# Substitutions in a minibinder against shikimate kinase

The target was shikimate kinase from Paenibacillus oryzisoli.

Target sequence: MNIVLIGMSGAGKSTLGVLLAKALGMDFVDTDIVIQKREGKLLQEIIDHDGIERFLAIEESTVSELQLKDCVISTGGSVIYSDKAMNILQQHGQIIYLHVPYEEIQRRLINVTTRGIVIKKGNTLKDVYEERVPLYTKFSDITIDCSNKDIEQCISEMIKKVQGRH

Starting binder sequence: MLTPEEVERRIKERFPDELKDYDVTATEDDGDITLTLTAPDGSSASISSFDFIPFFSSDDDELLDVMEAYIKSAIMIFSGDFPFFKN

Structure prediction before any mutation:
Amino acid sequence: MNIVLIGMSGAGKSTLGVLLAKALGMDFVDTDIVIQKREGKLLQEIIDHDGIERFLAIEESTVSELQLKDCVISTGGSVIYSDKAMNILQQHGQIIYLHVPYEEIQRRLINVTTRGIVIKKGNTLKDVYEERVPLYTKFSDITIDCSNKDIEQCISEMIKKVQGRH
Amino acid sequence: MLTPEEVERRIKERFPDELKDYDVTATEDDGDITLTLTAPDGSSASISSFDFIPFFSSDDDELLDVMEAYIKSAIMIFSGDFPFFKN
């Protein structure tokens, strides 16, 4: 059974994912690294040169083909645009949405239209946030907000929720 | 406060055997530190990491421990020792 982290770039998926994996004695995988290895290109190169639609197709293909067990999986912020990828992740694991209020995301993201956020031309970061939050919520099994908690509290809460404790 | 140079140095020191044939560089752009790993075959990945580097600005050792664990996973993926694809 995997544990899958979804959420906006800047939500802490990489940090909390690594620490959660360590706490549970599980492996950690970031799908963005898998994409870059598979494509032989940096994420930004894929987006800039091949375009957003091609990147989303690569992300869908990469995530849909993963055969991971007992891993904490950190995903890109746009993975929720693929029903196919999300259905496969849900079949093999629990989905944790790391929720962060927009104002905190904005403060964390300074001019980072290229740092793991797929933004269509003509949209703002707020437009992306408002579009994605319902999708993150739709696919998640667990929602956790760690914006005002220390890391130890966040990890403890994640473990309790995954194990079904309150 | 961690700089790109300090991050790069600490990661290379932590994984000297695993990264000896890699090109490891860290750059900064508008407060976001990006670590780029380039394997011997020329393939590369970047680790855009403001999600973890800015969070730990007050405790450099804890930040570096987290970064090291993340990088270890990235090295495993790039080494190809981990079968993770169907067919």

All structures and changes in binding described here were predicted, not measured.

## S to Q at position 44

The first variant changed the binder's S44, in strand 3, which only grazed the target's Q36, K41 and L42. Given Q here, the model expected binding much like that of the parent, meaning the best design so far. Q44 packed against the target's L42, but that contact apparently added little, and the substitution was not kept.

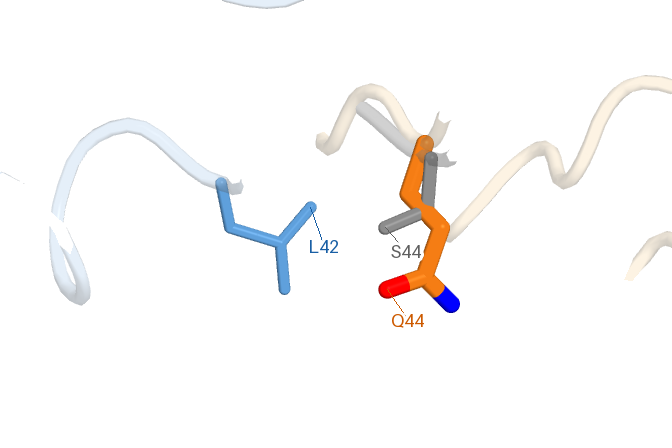
S to Q at position 44 beside the target's L42, with the old side chain gray, the new one orange and target residues blue. Here and below, any dashes link polar atoms that lie close in one sampled model; a bond that most other predictions lack is treated as absent in the text.

## F to H at position 50

The binder's F50, in helix 2, lay just within reach of the target's R108. With H in its place, the variant roughly matched the parent in predicted binding. H50 packed on the target's L109. The phenyl ring had made little contact, so a smaller, more polar ring probably sacrificed little. The parent stayed.

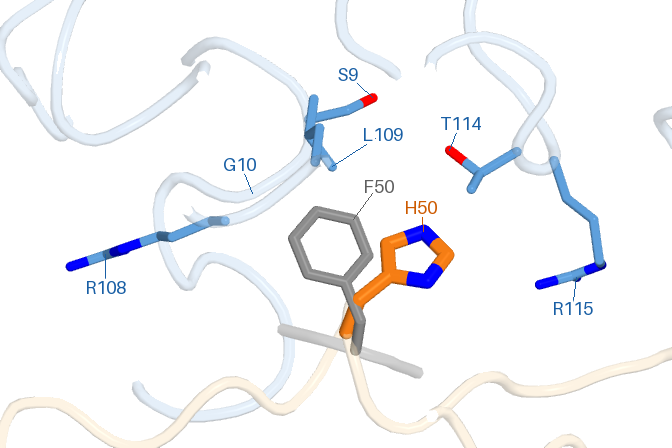
F to H at position 50, with the target's R108, L109, T114 and R115.

## A to E at position 45, F to M at 50, I to L at 77

Besides F50, this variant changed the binder's A45 in strand 3, which rested on the target's Q36, and I77 in helix 3, which packed on the target's I33, V34 and K37. Predicted affinity fell far below the parent's, and the set was dropped.

No reliable bound arrangement emerged, so there were no new contacts to interpret. A long, charged glutamate might not have fitted where alanine had, or leucine's different branching might have disturbed the packing, but no substitution could be singled out.

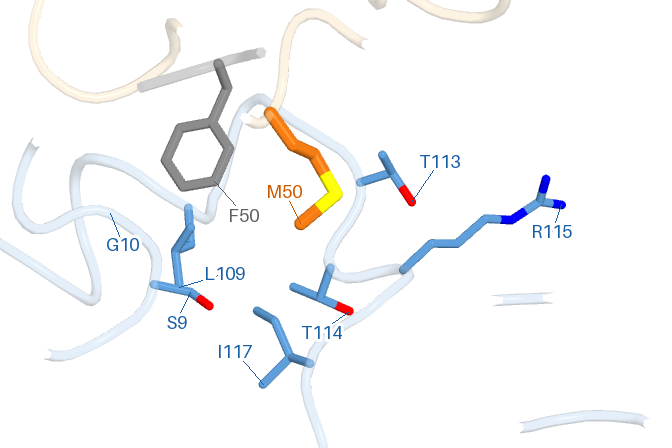
F to M at position 50, with the target's G10, L109, T113 and R115.

## F to S at position 78

The binder's F78, in helix 3, packed on the target's I33 and K37 and made a backbone hydrogen bond to K37. Given serine, the model expected greatly diminished binding. S78 hardly reached K37, and the hydrogen bond was gone. A small polar side chain probably could not cover the nonpolar stem of that lysine or hold the backbone against it. The variant was discarded.

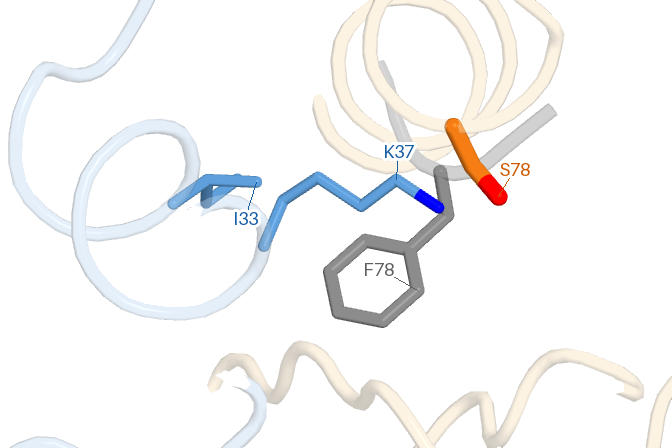
F to S at position 78, with the target's I33 and K37.

## F to I at position 50

Next, isoleucine replaced the binder's F50, with its faint contact to the target's R108. This variant was predicted to bind about as well as the parent, which stayed. I50 packed on the target's V112, while the binder's F84 lost its packing on the target's L68. As with histidine, the result suggested a tolerant position.

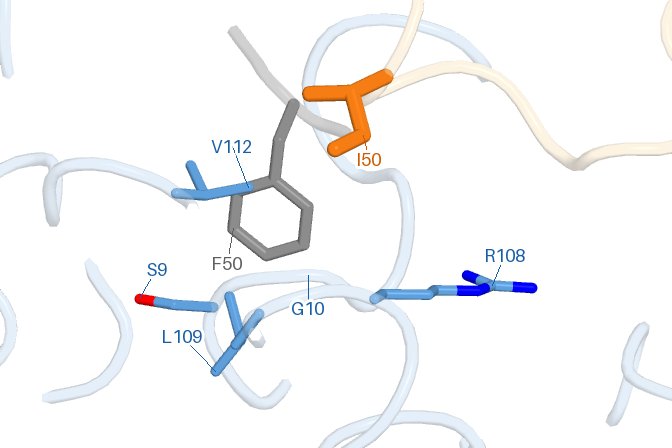
F to I at position 50, with the target's R108, L109 and V112.

## F to W at position 85

The binder's F85, in the C-terminal loop, sat against the target's V34, R38, T62 and E65. With tryptophan there, predicted affinity was neither clearly raised nor lowered. W85 kept those partners and added the target's L66. The site seemed to have room for a larger ring without rewarding it, and F85 remained.

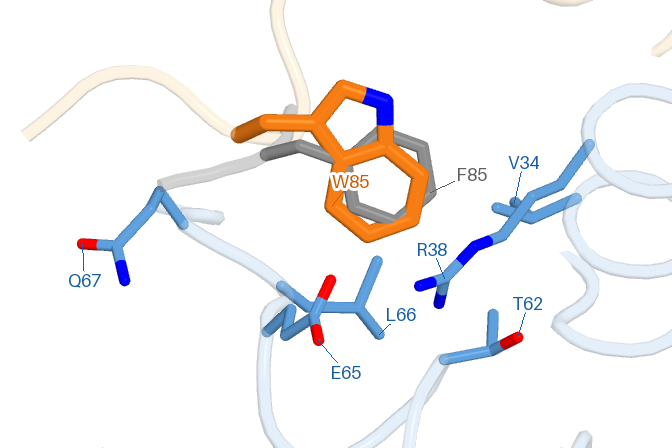
F to W at position 85, with the target's V34, R38, T62, E65 and L66.

## K to L at position 86

The binder's neighboring K86 packed on the target's Q67 and formed a backbone-to-backbone hydrogen bond with the target's E65. Given leucine, the model expected essentially unaltered binding. L86 only brushed E65, so the lysine's contacts, so near the chain end, had probably been worth little. The parent was retained.

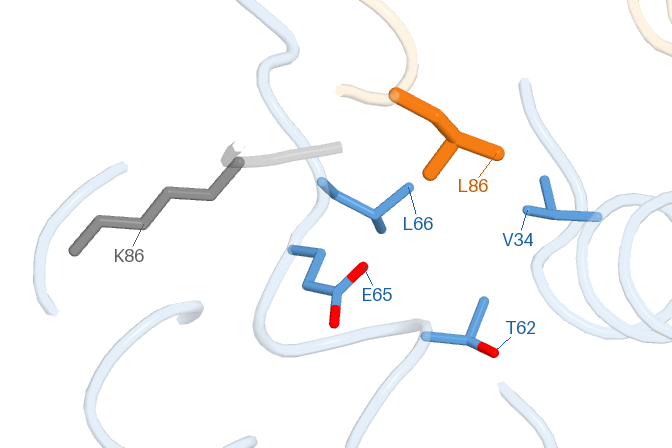
K to L at position 86, with the old binder laid onto the new pose and the target's V34, T62, E65 and L66 drawn.

## F to L at position 78

This variant put leucine in place of the binder's F78, which packed on the target's I33 and K37 and hydrogen-bonded to K37 through its backbone. It outperformed the parent in predicted binding and became the new parent.

L78 no longer packed on I33, but unlike serine it kept both the packing and the hydrogen bond with K37. Elsewhere, the binder's T36 gained packing on the target's L42, its S43 a hydrogen bond to K37, and its F85 packing on the target's L66. Leucine may have been large enough to cover the lysine yet compact enough to let nearby surfaces settle together.

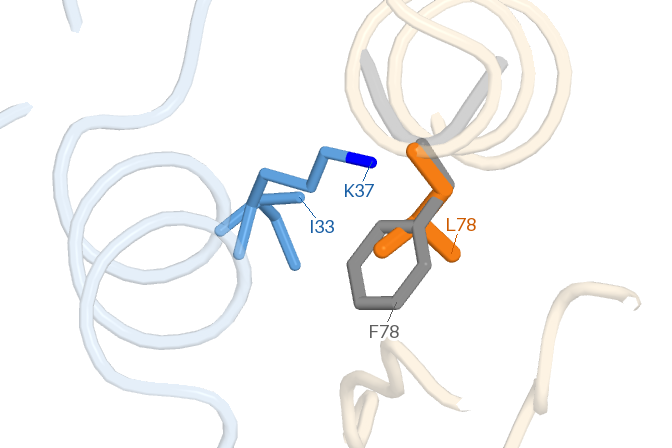
F to L at position 78, with the target's I33 and K37.

## P to I at position 54, F to R at 55, K to F at 86

In the parent's helix 2, P54 packed on the target's R108, and F55 on the target's G12, T15, L16 and I151. The binder's K86 now only skimmed the target's Q67. With all three replaced, predicted affinity stayed about level, and none was kept.

I54 had no consistent partner, and R55 retained only I151. F86 packed on the target's R38 and E65, while the binder's F85 lost E65. Gains and losses may have cancelled, or each may have been small.

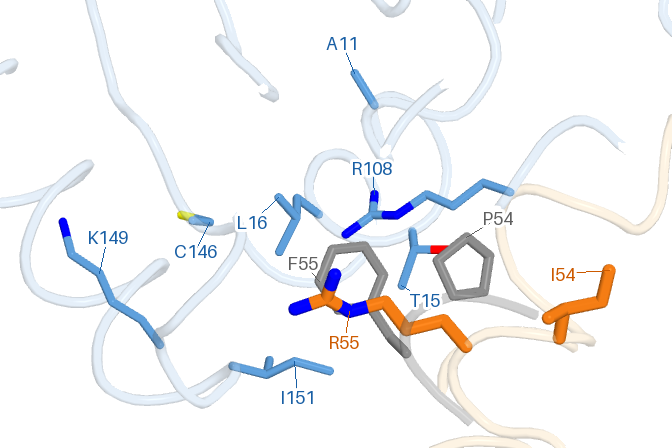
F to R at position 55 and P to I at 54, with the target's T15, L16, R108 and I151.

## I to G at position 47

The binder's I47, in strand 3, made only glancing contact with the target's I33. Given glycine, the model expected diminished binding, so I47 stayed.

G47 had no stable target contact. The binder's F50 also lost its packing on the target's R108, and its F84 came away from the target's V34. Isoleucine favors strands and glycine makes them flexible, so I47 may have mattered mainly by supporting the binder's fold.

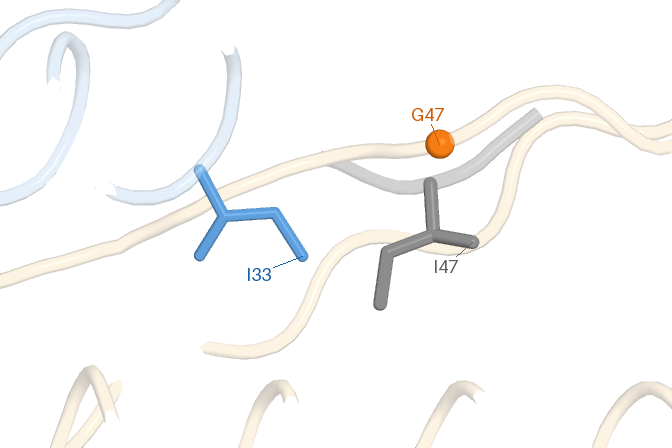
I to G at position 47, with the target's I33.

## D to E at position 65

The binder's D65, in helix 3, had no lasting contact with the target. The glutamate variant matched the parent as a predicted binder and was not adopted. The new side chain found no partner either, and retaining the charge probably kept the effect small. The binder's K86 gained packing on the target's Q67, while its T36 lost the target's L42.

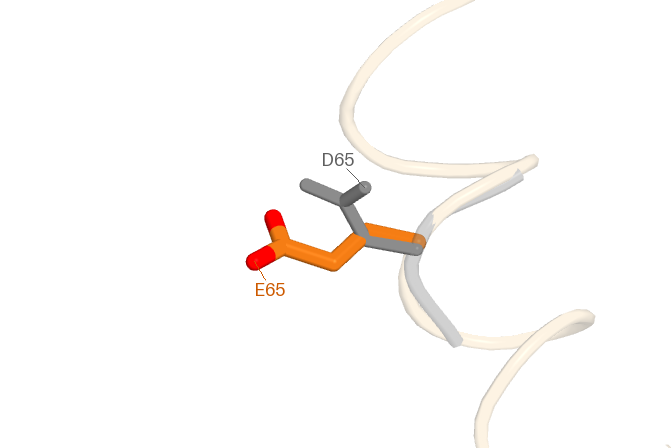
D to E at position 65, with no target residue close enough to draw.

## F to Y at position 85

In this parent, F85 packed on the target's V34, R38, E65 and L66. With tyrosine, predicted affinity hardly moved, and the parent stayed. Y85 kept those partners except R38, and the binder's F50 lost the target's R108. Together with the tryptophan result, this suggested that the aromatic residues were largely interchangeable here.

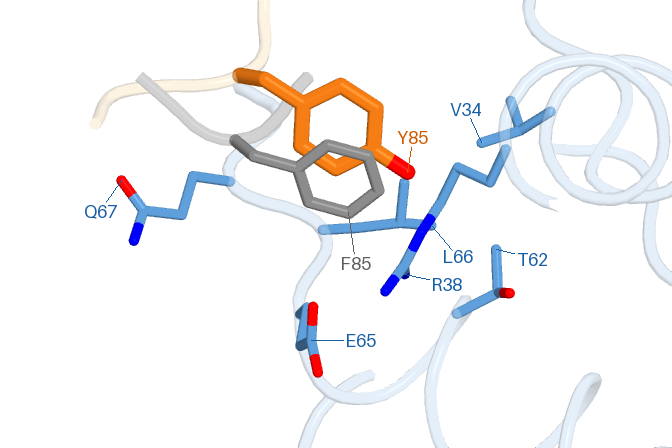
F to Y at position 85, with the target's V34, R38, E65 and L66.

## F to Y at position 52, A to G at 74, I to K at 77

The binder's F52, in helix 2, packed on the target's S14 and T15. In helix 3, A74 rested on the target's I33, and I77 on the target's I33, V34 and K37. Given these substitutions, the model expected far weaker binding, and they were discarded.

The complex could not be modelled with confidence. Lysine would have brought a charge onto a hydrophobic patch beside the target's K37, glycine could have loosened the helix, and tyrosine's hydroxyl might not have fitted. Any of these could have contributed.

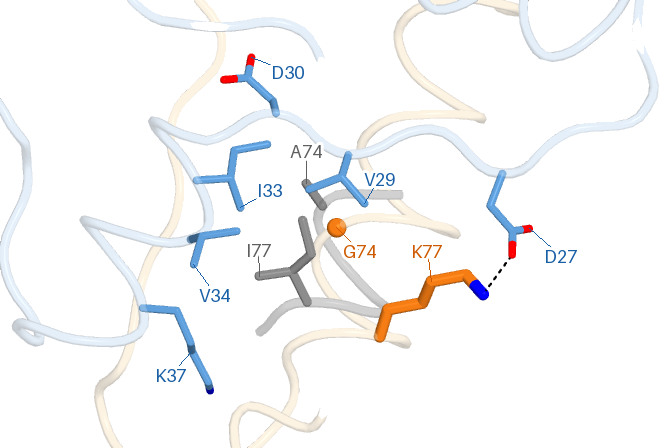
I to K at position 77 and A to G at 74, with the target's V29, I33, V34 and K37.

## S to E at position 44, F to Y at 55, Y to L at 70

The binder's S44 grazed the target's Q36, K37 and L42, and its F55 packed on the target's G12, T15, L16 and I151. Its Y70, in helix 3, packed on the target's S14, V18, F28, D30 and I33 and hydrogen-bonded to D30. Against this variant, the parent remained the better predicted binder.

E44 stayed peripheral, while Y55 held L16 and I151 and hydrogen-bonded to the backbone of the target's A11. L70 kept S14, V18 and F28 but lost I33 and D30. The binder's S43, F50 and F82 also lost packing. Leucine lacks tyrosine's reach and hydroxyl, making position 70 a plausible cause, though it was not tested alone.

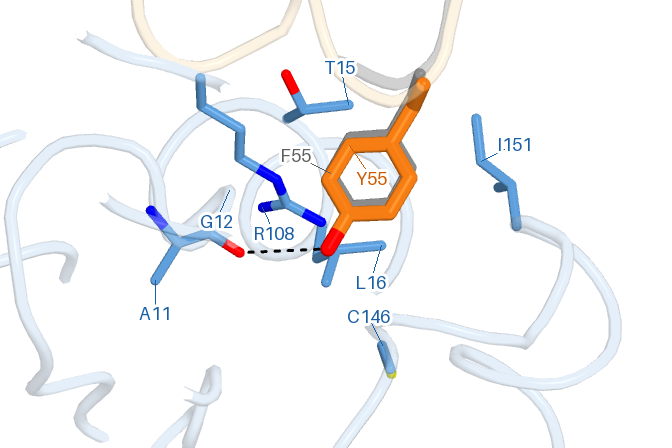
F to Y at position 55, with the target's A11, T15, L16 and I151.

## D to Y at position 29, D to K at 32, S to H at 46

The binder's D29, in strand 1, formed a salt bridge with the target's R115, while its D32, in strand 2, had no regular partner. Its S46, in strand 3, packed on the target's L42 and hydrogen-bonded to the target's Q36 through backbone and side chain. These substitutions lowered predicted affinity and were dropped.

Y29 made no steady contact, K32 packed on the target's V112, and H46 kept only L42. The binder's T36 lost L42, and its S43 lost the hydrogen bond to the target's K37. The missing polar interactions probably outweighed the new packing, but their shares could not be separated.

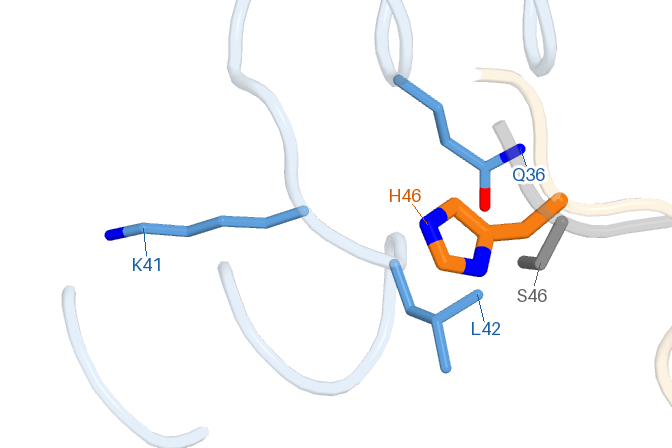
S to H at position 46, with the target's Q36, K41 and L42.

## F to L at position 55

Here only the binder's F55 changed, the ring lying across the target's G12, T15, L16 and I151. Given leucine, the model expected binding close to the parent's. L55 packed on just T15 and L16, suggesting that the ring's wider coverage was dispensable. F55 stayed.

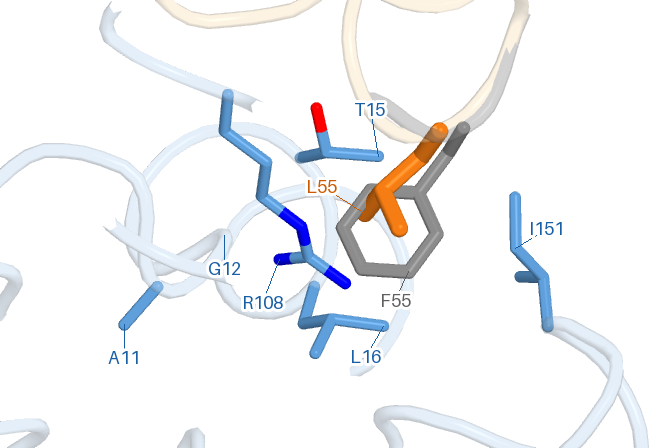
F to L at position 55, with the target's G12, T15, L16 and I151.

## P to R at position 54, E to F at 68, F to V at 84

The binder's P54 packed on the target's R108, and its E68, in helix 3, had no consistent target contact. Its loop residue F84 packed on the target's V29, V34 and L68, with a backbone-to-backbone hydrogen bond to the target's Q67. The variant surpassed the parent in predicted binding, and all three substitutions were carried forward.

Neither R54 nor F68 contacted the target steadily. V84 traded V29 for the target's L66 and kept the rest. The binder's I53, I77 and L78 gained packing on the target's T15, V29 and I33, respectively. The binder's D41 and S43 lost their polar links to the target's K37, and its T36 lost the target's L42. A smaller residue at 84 may have allowed closer packing, or removing proline may have relaxed helix 2, but neither was isolated.

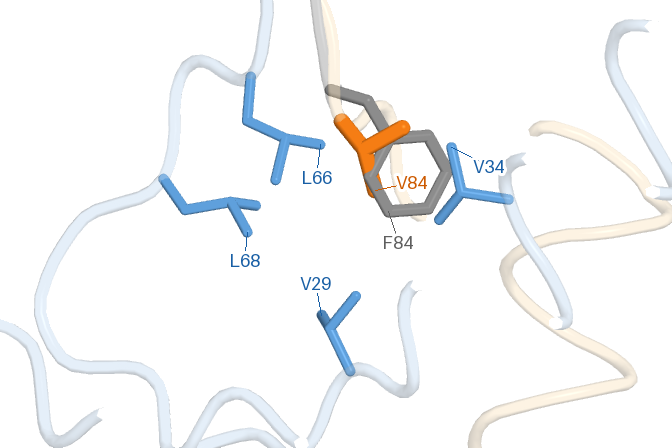
F to V at position 84, with the target's V29, V34, L66 and L68.

## S to T at position 49

The binder's S49, in helix 2, lightly touched the target's S14 and T15. With threonine, predicted affinity rose above the parent's, and the substitution was kept.

T49 itself had no steady target contact. The binder's D51 gained backbone and side-chain hydrogen bonds to the target's T15, and its F50 regained the target's R108, while its I53, F55 and A69 each lost some packing. The added methyl may have shifted helix 2, but the contacts gave no direct explanation.

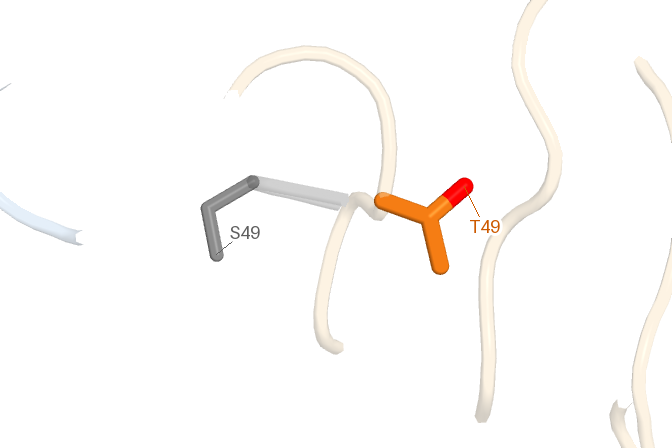
S to T at position 49, with the old binder laid onto the new pose and no target residue near enough to draw.

## The resulting design

The best design overall had this sequence: MLTPEEVERRIKERFPDELKDYDVTATEDDGDITLTLTAPDGSSASISTFDFIRFFSSDDDELLDVMFAYIKSAIMILSGDFPVFKN

It carried S to T at position 49, P to R at 54, E to F at 68, F to L at 78 and F to V at 84. Its interface was modelled confidently, and its predicted binding was far better than the starting design's. In this model, the binder's R54 did reach the target, hydrogen-bonding to the backbone of G10 and packing on R108 despite their like charges.

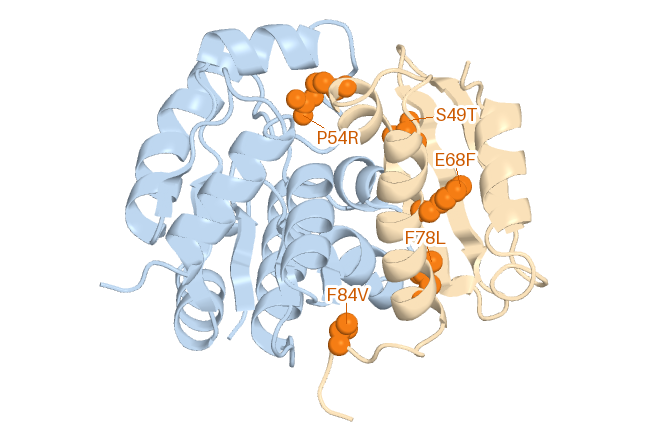
The final complex, with the target pale blue, the binder pale orange and side chains that differ from the start as orange spheres.

## What this target wants from a binder

The predictions favored hydrophobic coverage of the target's V29, I33, V34 and the stem of K37, supplied by the binder's A74, I77 and L78. At position 78, leucine was preferred to phenylalanine, and serine was strongly disfavored. The binder's Y70 combined broad packing with a hydrogen bond to the target's D30, while its F52 and V66 covered the target's T15. The C-terminal loop met the target's V34, L66 and L68, with valine accepted at binder position 84 and any of F, W or Y at 85.

The favored designs also held polar contacts, from the binder's D29 to the target's R115, from S46 to the target's Q36, and from D51 to the target's T15, with threonine preferred to serine at binder position 49. Binder positions 44, 50, 55, 65 and 86 accepted substitutions with little predicted effect, and an extra contact alone was no assurance of a gain.

The predictions argued against a small polar residue at binder position 78 and glycine at 47. They also suggested caution in altering A45, F52, Y70, A74, I77 or the polar partners D29 and S46, although that evidence came only from combined substitutions.